Mutating a minibinder against a Paeniclostridium response regulator

The target was a LytR/AlgR family response regulator transcription factor from Paeniclostridium, possibly a single domain of it.

Target sequence: MLKIAICEDEQSQRELVKNYINRSLLNKNYEIFEFKSGEELIANYPQKLDILFLDIQMEEINGMDTARTIRTFDNNVEIIFITGIWDYVQEGYEVRAYRYIIKPIGFDNFDSQLNLCIREIENKKKA

Starting binder: SFEENMEALERFLDRLYRKHLRKRAEHEEHGEDEEAARADDELYVKTVRRIVSFMEQLIEEELQ

Predicted starting complex, target first:
Amino acid sequence: MLKIAICEDEQSQRELVKNYINRSLLNKNYEIFEFKSGEELIANYPQKLDILFLDIQMEEINGMDTARTIRTFDNNVEIIFITGIWDYVQEGYEVRAYRYIIKPIGFDNFDSQLNLCIREIENKKKA
Amino acid sequence: SFEENMEALERFLDRLYRKHLRKRAEHEEHGEDEEAARADDELYVKTVRRIVSFMEQLIEEELQ
Repeated sequence: MLKIAICEDEQSQRELVKNYINRSLLNKNYEIFEFKSGEELIANYPQKLDILFLDIQMEEINGMDTARTIRTFDNNVEIIFITGIWDYVQEGYEVRAYRYIIKPIGFDNFDSQLNLCIREIENKKKA
Repeated sequence: SFEENMEALERFLDRLYRKHLRKRAEHEEHGEDEEAARADDELYVKTVRRIVSFMEQLIEEELQ
């Protein structure tokens, strides 16, 4: 069973990502956790989290700050950033070291990125 | 590295504190109910405790 988290402060974007996960993972076992902020995610961090969709553009505590904090205690979770074009440019090379999706979020690219991520997770478990 | 991890945690605490101060000022300005203010304070405290525990873990590992 895959454990997937969504961290995004806008409800409409959280619902969009959730709908895309449901479409992409039809007939698979997964659990979705939703968080409105980086601090909510950190305070209530799920055990053995597999995948985190993390919006960079959150006020005061952005997604990059949140990711750096997560890496102090979880080096295994696969992080997929969700970012606007301007945040992608401003964050420079740091965001490019992660998996990422540039807004607006289209299903085809989302599905491709999620499935590549799942294959990596499955390969690590078989190794 | 230890240094990079501590910097990340310290930066998160600083931004968390500043966000908390802003939310408190917002509650006072708009007269929001006490329940919403209490929820924000509880989340802040819980998050701070989590970050401090991560710092303590890093320090323990570094001393070994």

All structures and binding effects here were computed rather than measured.

Design 1. The binder mutations were Lys46Leu, Arg50Val and Leu58Ser. Lys46 had hydrogen-bonded to target Asn44, Arg50 to the backbone of Ile42 and Ala43, and Leu58 had grazed Thr72. With all three, the binder was predicted to bind far more loosely. No reliable pose emerged. Losing polar side chains may have hurt, but no single mutation could be blamed.

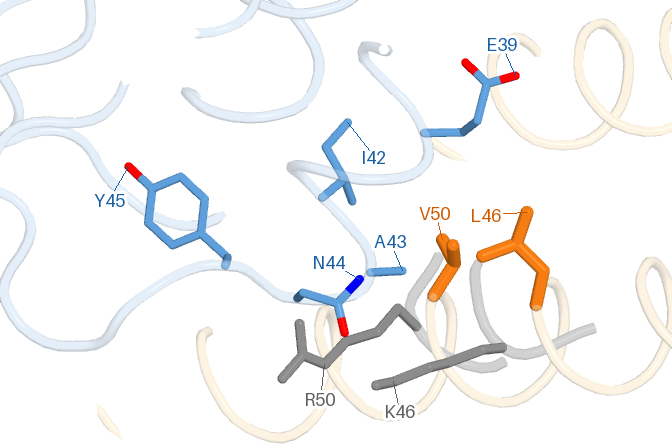
Arg50Val and Lys46Leu near target Ile42, Ala43 and Asn44, with old side chains gray, new ones orange and target residues blue. Throughout, dashed lines are the polar contacts of just the one model drawn; the text counts only contacts that most of the models share.

Design 2. Phe12Gln replaced a first-helix ring that lay against target Glu39, Ile42, Ile61 and Thr69. Of the two, the working design was the better predicted binder by far. The variant had no dependable placement, probably because polar glutamine could not cover the two isoleucines as the ring had.

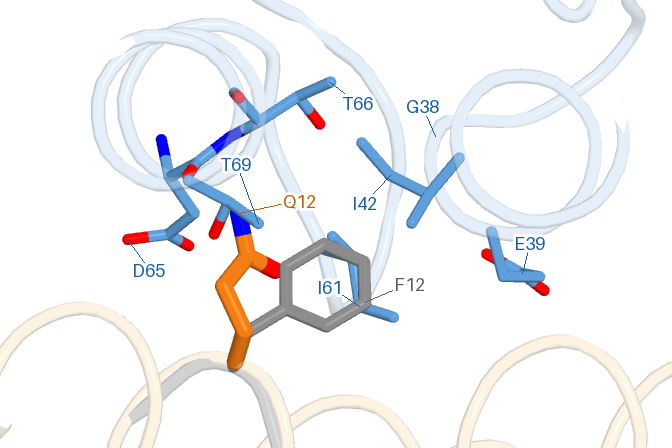
Phe12Gln laid onto the earlier pose, near target Glu39, Ile42, Ile61 and Thr69.

Design 3. Phe12Leu, Arg50Val and Leu58Arg changed that ring, the arginine bonded to the target backbone, and the leucine near target Thr72. The modelled interface was much less stable, and its geometry was uncertain. Leucine kept position 12 hydrophobic but may have been too small, though the other mutations confounded that reading.

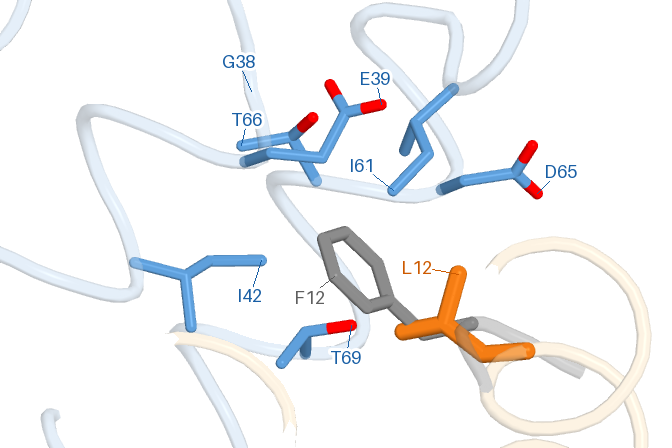
Phe12Leu near target Ile42, Ile61 and Thr69.

Design 4. Arg50Tyr alone removed the side chain that hydrogen-bonded to the backbone of target Ile42 and Ala43. In the model, it left the binder far worse at binding. Tyrosine still touched Ala43 but made neither bond, and binder Lys46 picked up one to Ala43's backbone. A rigid ring probably suited this spot less than a flexible, positively charged chain.

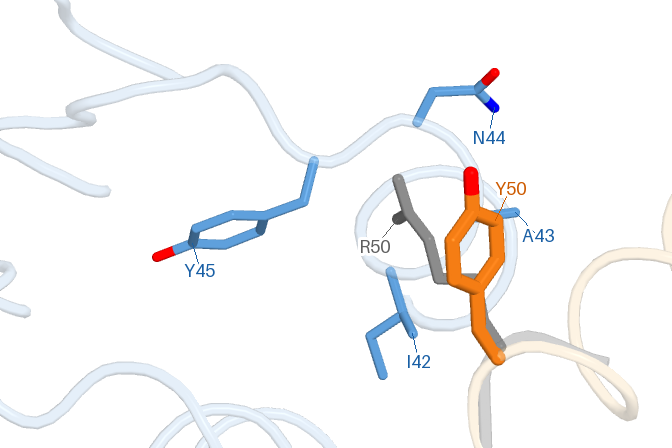
Arg50Tyr beside target Ile42 and Ala43.

Design 5. Val52Leu enlarged a second-helix residue with no consistent target contact. This variant outperformed the working design in predicted binding and took its place. Leu52 also stayed off the target, and binder Arg50 lost its hydrogen bond to Ile42, so the contacts did not explain the gain. Leucine favors helices more than valine does and may have steadied the binder.

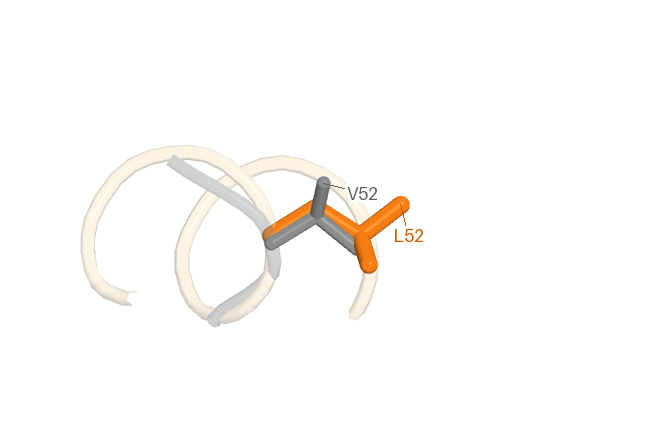
Val52Leu, with no target residue close enough to draw.

Design 6. Ile51Val shortened a side chain that brushed target Ile42 and Thr69. The prediction was essentially no change from the working design, which was retained. Valine still brushed Ile42, suggesting that the lost touch on Thr69 mattered little.

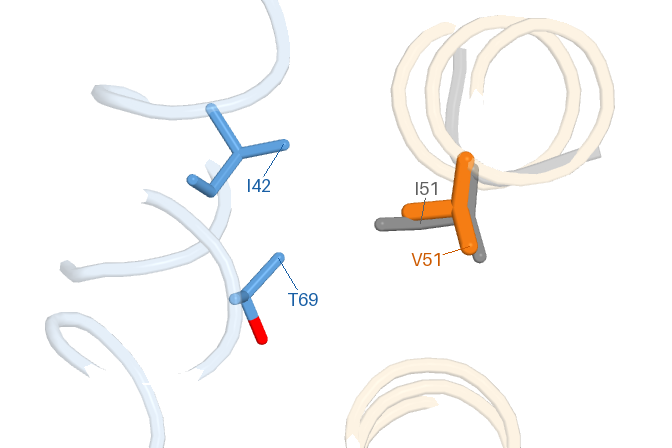
Ile51Val near target Ile42 and Thr69.

Design 7. Phe12Tyr added a hydroxyl to the ring lying against target Glu39, Ile42, Ile61 and Thr69. With it, the binder was expected to bind much more loosely. Yet tyrosine hydrogen-bonded to Glu39's backbone and reached Asp65 and Thr66, while binder Arg15 and Lys19 gained contact with Ile61. Partly burying a polar group may have cost more than these contacts repaid.

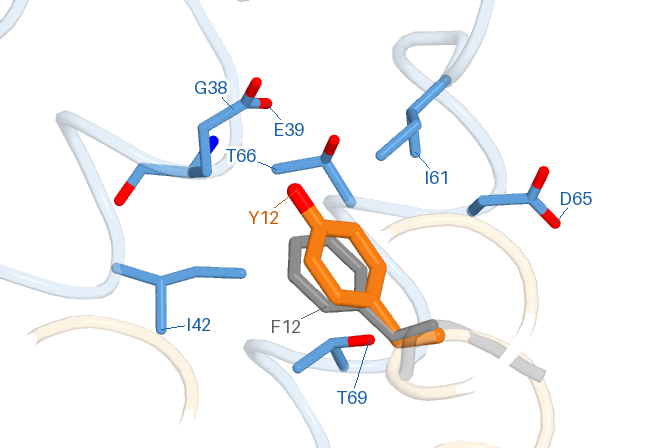
Phe12Tyr among target Glu39, Ile42, Ile61, Asp65, Thr66 and Thr69.

Design 8. Leu9Glu, Phe12Asn and Leu58Glu replaced the ring over the target's isoleucines and two leucines, which touched Thr72 firmly and faintly, respectively. The working design was easily the better predicted binder of the two. The variant could not be placed reliably, plausibly because it traded hydrophobic surface for polar groups and brought negative charge to an acidic site.

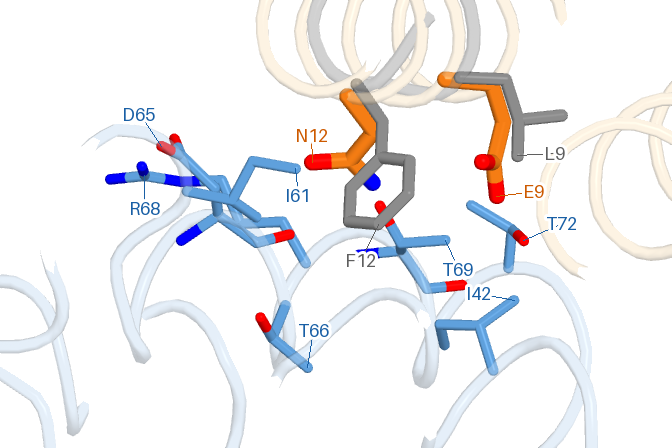
Phe12Asn and Leu9Glu laid onto the earlier pose, near target Ile42, Ile61, Thr69 and Thr72.

Design 9. Leu9Val, Lys19Arg and Leu43Phe came together. Leu9 had rested on target Thr72, Lys19 had formed a salt bridge with Glu39, and Leu43 had lain against Glu39 and Glu40. The computed interface was far less stable, with no trustworthy pose. Larger side chains may have crowded Glu39, but the individual effects were unresolved.

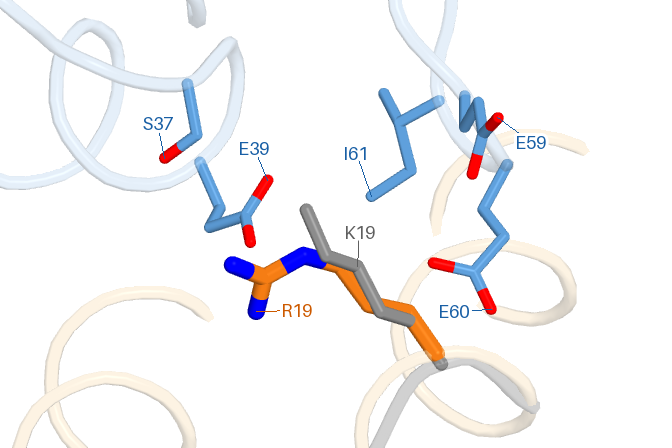
Lys19Arg laid onto the earlier pose, near target Glu39, Glu60 and Ile61.

Design 10. Leu58Phe put a ring where leucine had only skimmed target Thr72. In the model, this left the binder worse at binding. Phenylalanine made fuller contact with Thr72, and binder Arg50 regained its bond to Ile42's backbone. Neither explained the loss, although extra bulk might have disturbed the fit.

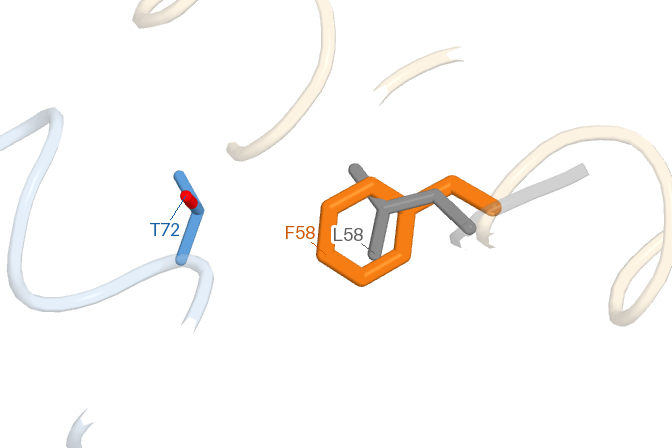
Leu58Phe beside target Thr72.

Design 11. Leu9Val, now alone, shortened the leucine resting on target Thr72. The variant underperformed the working design in predicted binding. Valine kept the contact, but its shorter reach or weaker helix preference may have been a handicap.

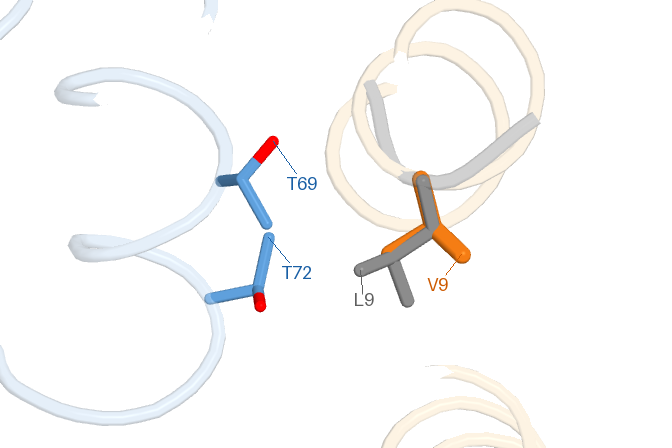
Leu9Val near target Thr69 and Thr72.

Design 12. The mutations were Arg11Asp, Asp33Ser and Phe54Ile. Arg11 had formed a salt bridge with target Asp65, Asp33 sat in a loop without steady target contact, and Phe54 leaned on Phe73. The result was a predicted improvement, and all three entered the working design. Ile54 still met Phe73, Ser33 made no regular contact, and Asp11 sat near the like-charged Asp65. Isoleucine may have fitted better, but the contacts did not establish which mutation helped.

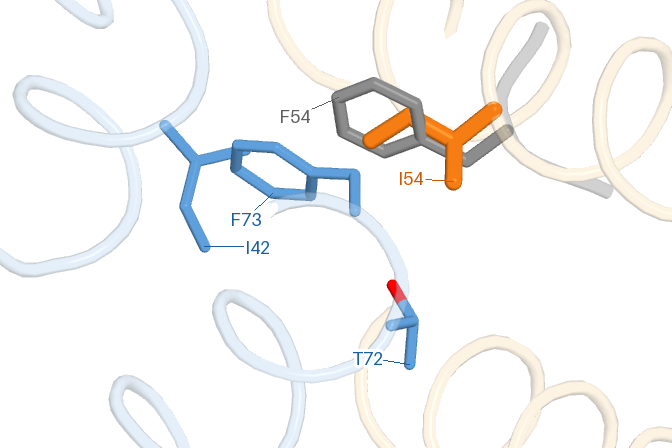
Phe54Ile near target Ile42, Thr72 and Phe73.

Design 13. Arg15Leu, Lys19Arg and Leu43Lys altered the salt-bridge partners of target Asp65 and Glu39, plus the leucine against Glu39 and Glu40. The binder was then predicted to bind far more loosely, and its position was uncertain. Leucine could not pair with Asp65, one possible cause among the three mutations.

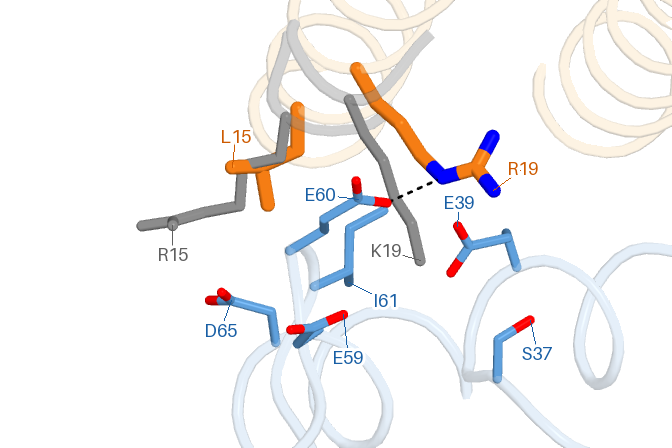
Lys19Arg and Arg15Leu near target Glu39, Glu60 and Asp65.

Design 14. Ile54Lys placed a charge where isoleucine met target Phe73. Between the two, the working design was the better predicted binder. Lysine still touched Phe73 and hydrogen-bonded to Thr72's backbone, while binder Arg50 swapped its packing against Ile42 for a backbone hydrogen bond. The exposed Phe73 ring probably preferred a fully hydrophobic partner.

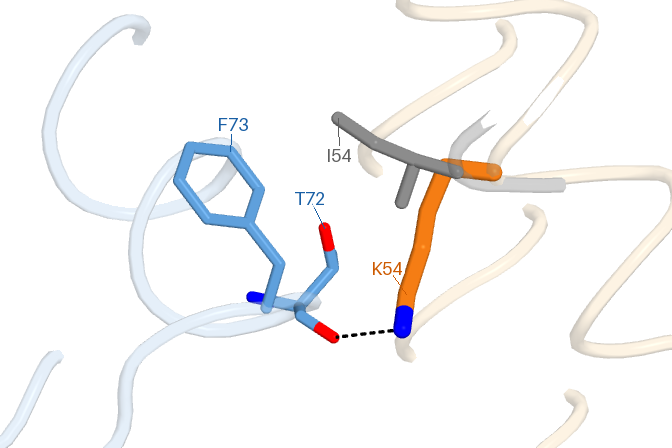
Ile54Lys beside target Thr72 and Phe73.

Design 15. Glu7Arg, Asp11Arg and Ala37Val changed the aspartate near target Asp65 and two residues with no lasting target contact. The modelled interface was about as stable as before, so the working design stayed. Arg11 restored the Asp65 salt bridge but also approached target Arg68, so attraction and repulsion may have offset each other. Arg7 and Val37 added no steady contacts.

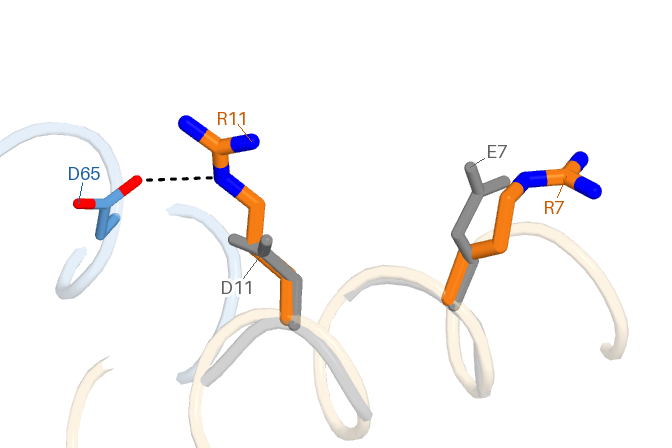
Asp11Arg and Glu7Arg, with target Asp65.

Design 16. Phe12Trp, Leu16Ile and Ile54Met changed the ring over target Ile42 and Ile61, the leucine against Glu39 and Ile61, and the partner of Phe73. In the model, they left the binder much worse at binding, without a convincing pose. Tryptophan may have been too large, though it was not tested alone.

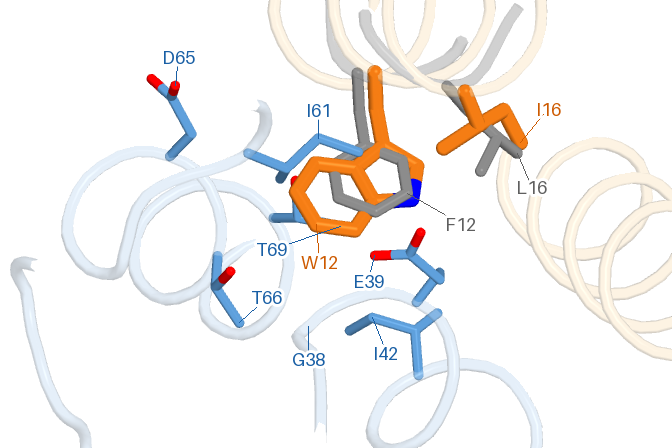
Phe12Trp and Leu16Ile near target Glu39, Ile42, Ile61 and Thr69.

The best overall was design 12, carrying Arg11Asp, Asp33Ser, Val52Leu and Phe54Ile. It had a confidently modelled interface and was predicted to bind far better than the starting binder.

Final binder: SFEENMEALEDFLDRLYRKHLRKRAEHEEHGESEEAARADDELYVKTVRRILSIMEQLIEEELQ

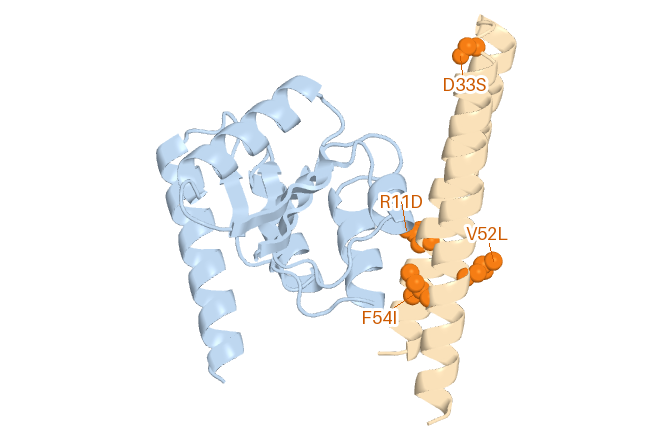
The final complex, with the target pale blue, the binder pale orange and side chains that differ from the start as orange spheres.

For this target, the predictions favored a hydrophobic center with positive charges around it. Binder Phe12 covered target Ile42, Ile61 and Thr69, and every design that replaced it fared far worse, even with tyrosine. Leucine was preferred over valine at position 9, against Thr72, and isoleucine over lysine at 54, against Phe73. Around these, binder Arg15, Lys19 and Arg22 paired with target Asp65, Glu39 and Glu60, Leu16 and Leu43 lay against Glu39, and Lys46 and Thr47 supplied hydrogen bonds, though none was tested alone.

The predictions also favored arginine at 50, beside target Ile42 and Ala43, and leucine at 52, off the interface, while positions 11 and 51 appeared tolerant. They argued against polar groups at 12, tyrosine at 50, phenylalanine at 58, and assuming that an added contact would raise the predicted affinity.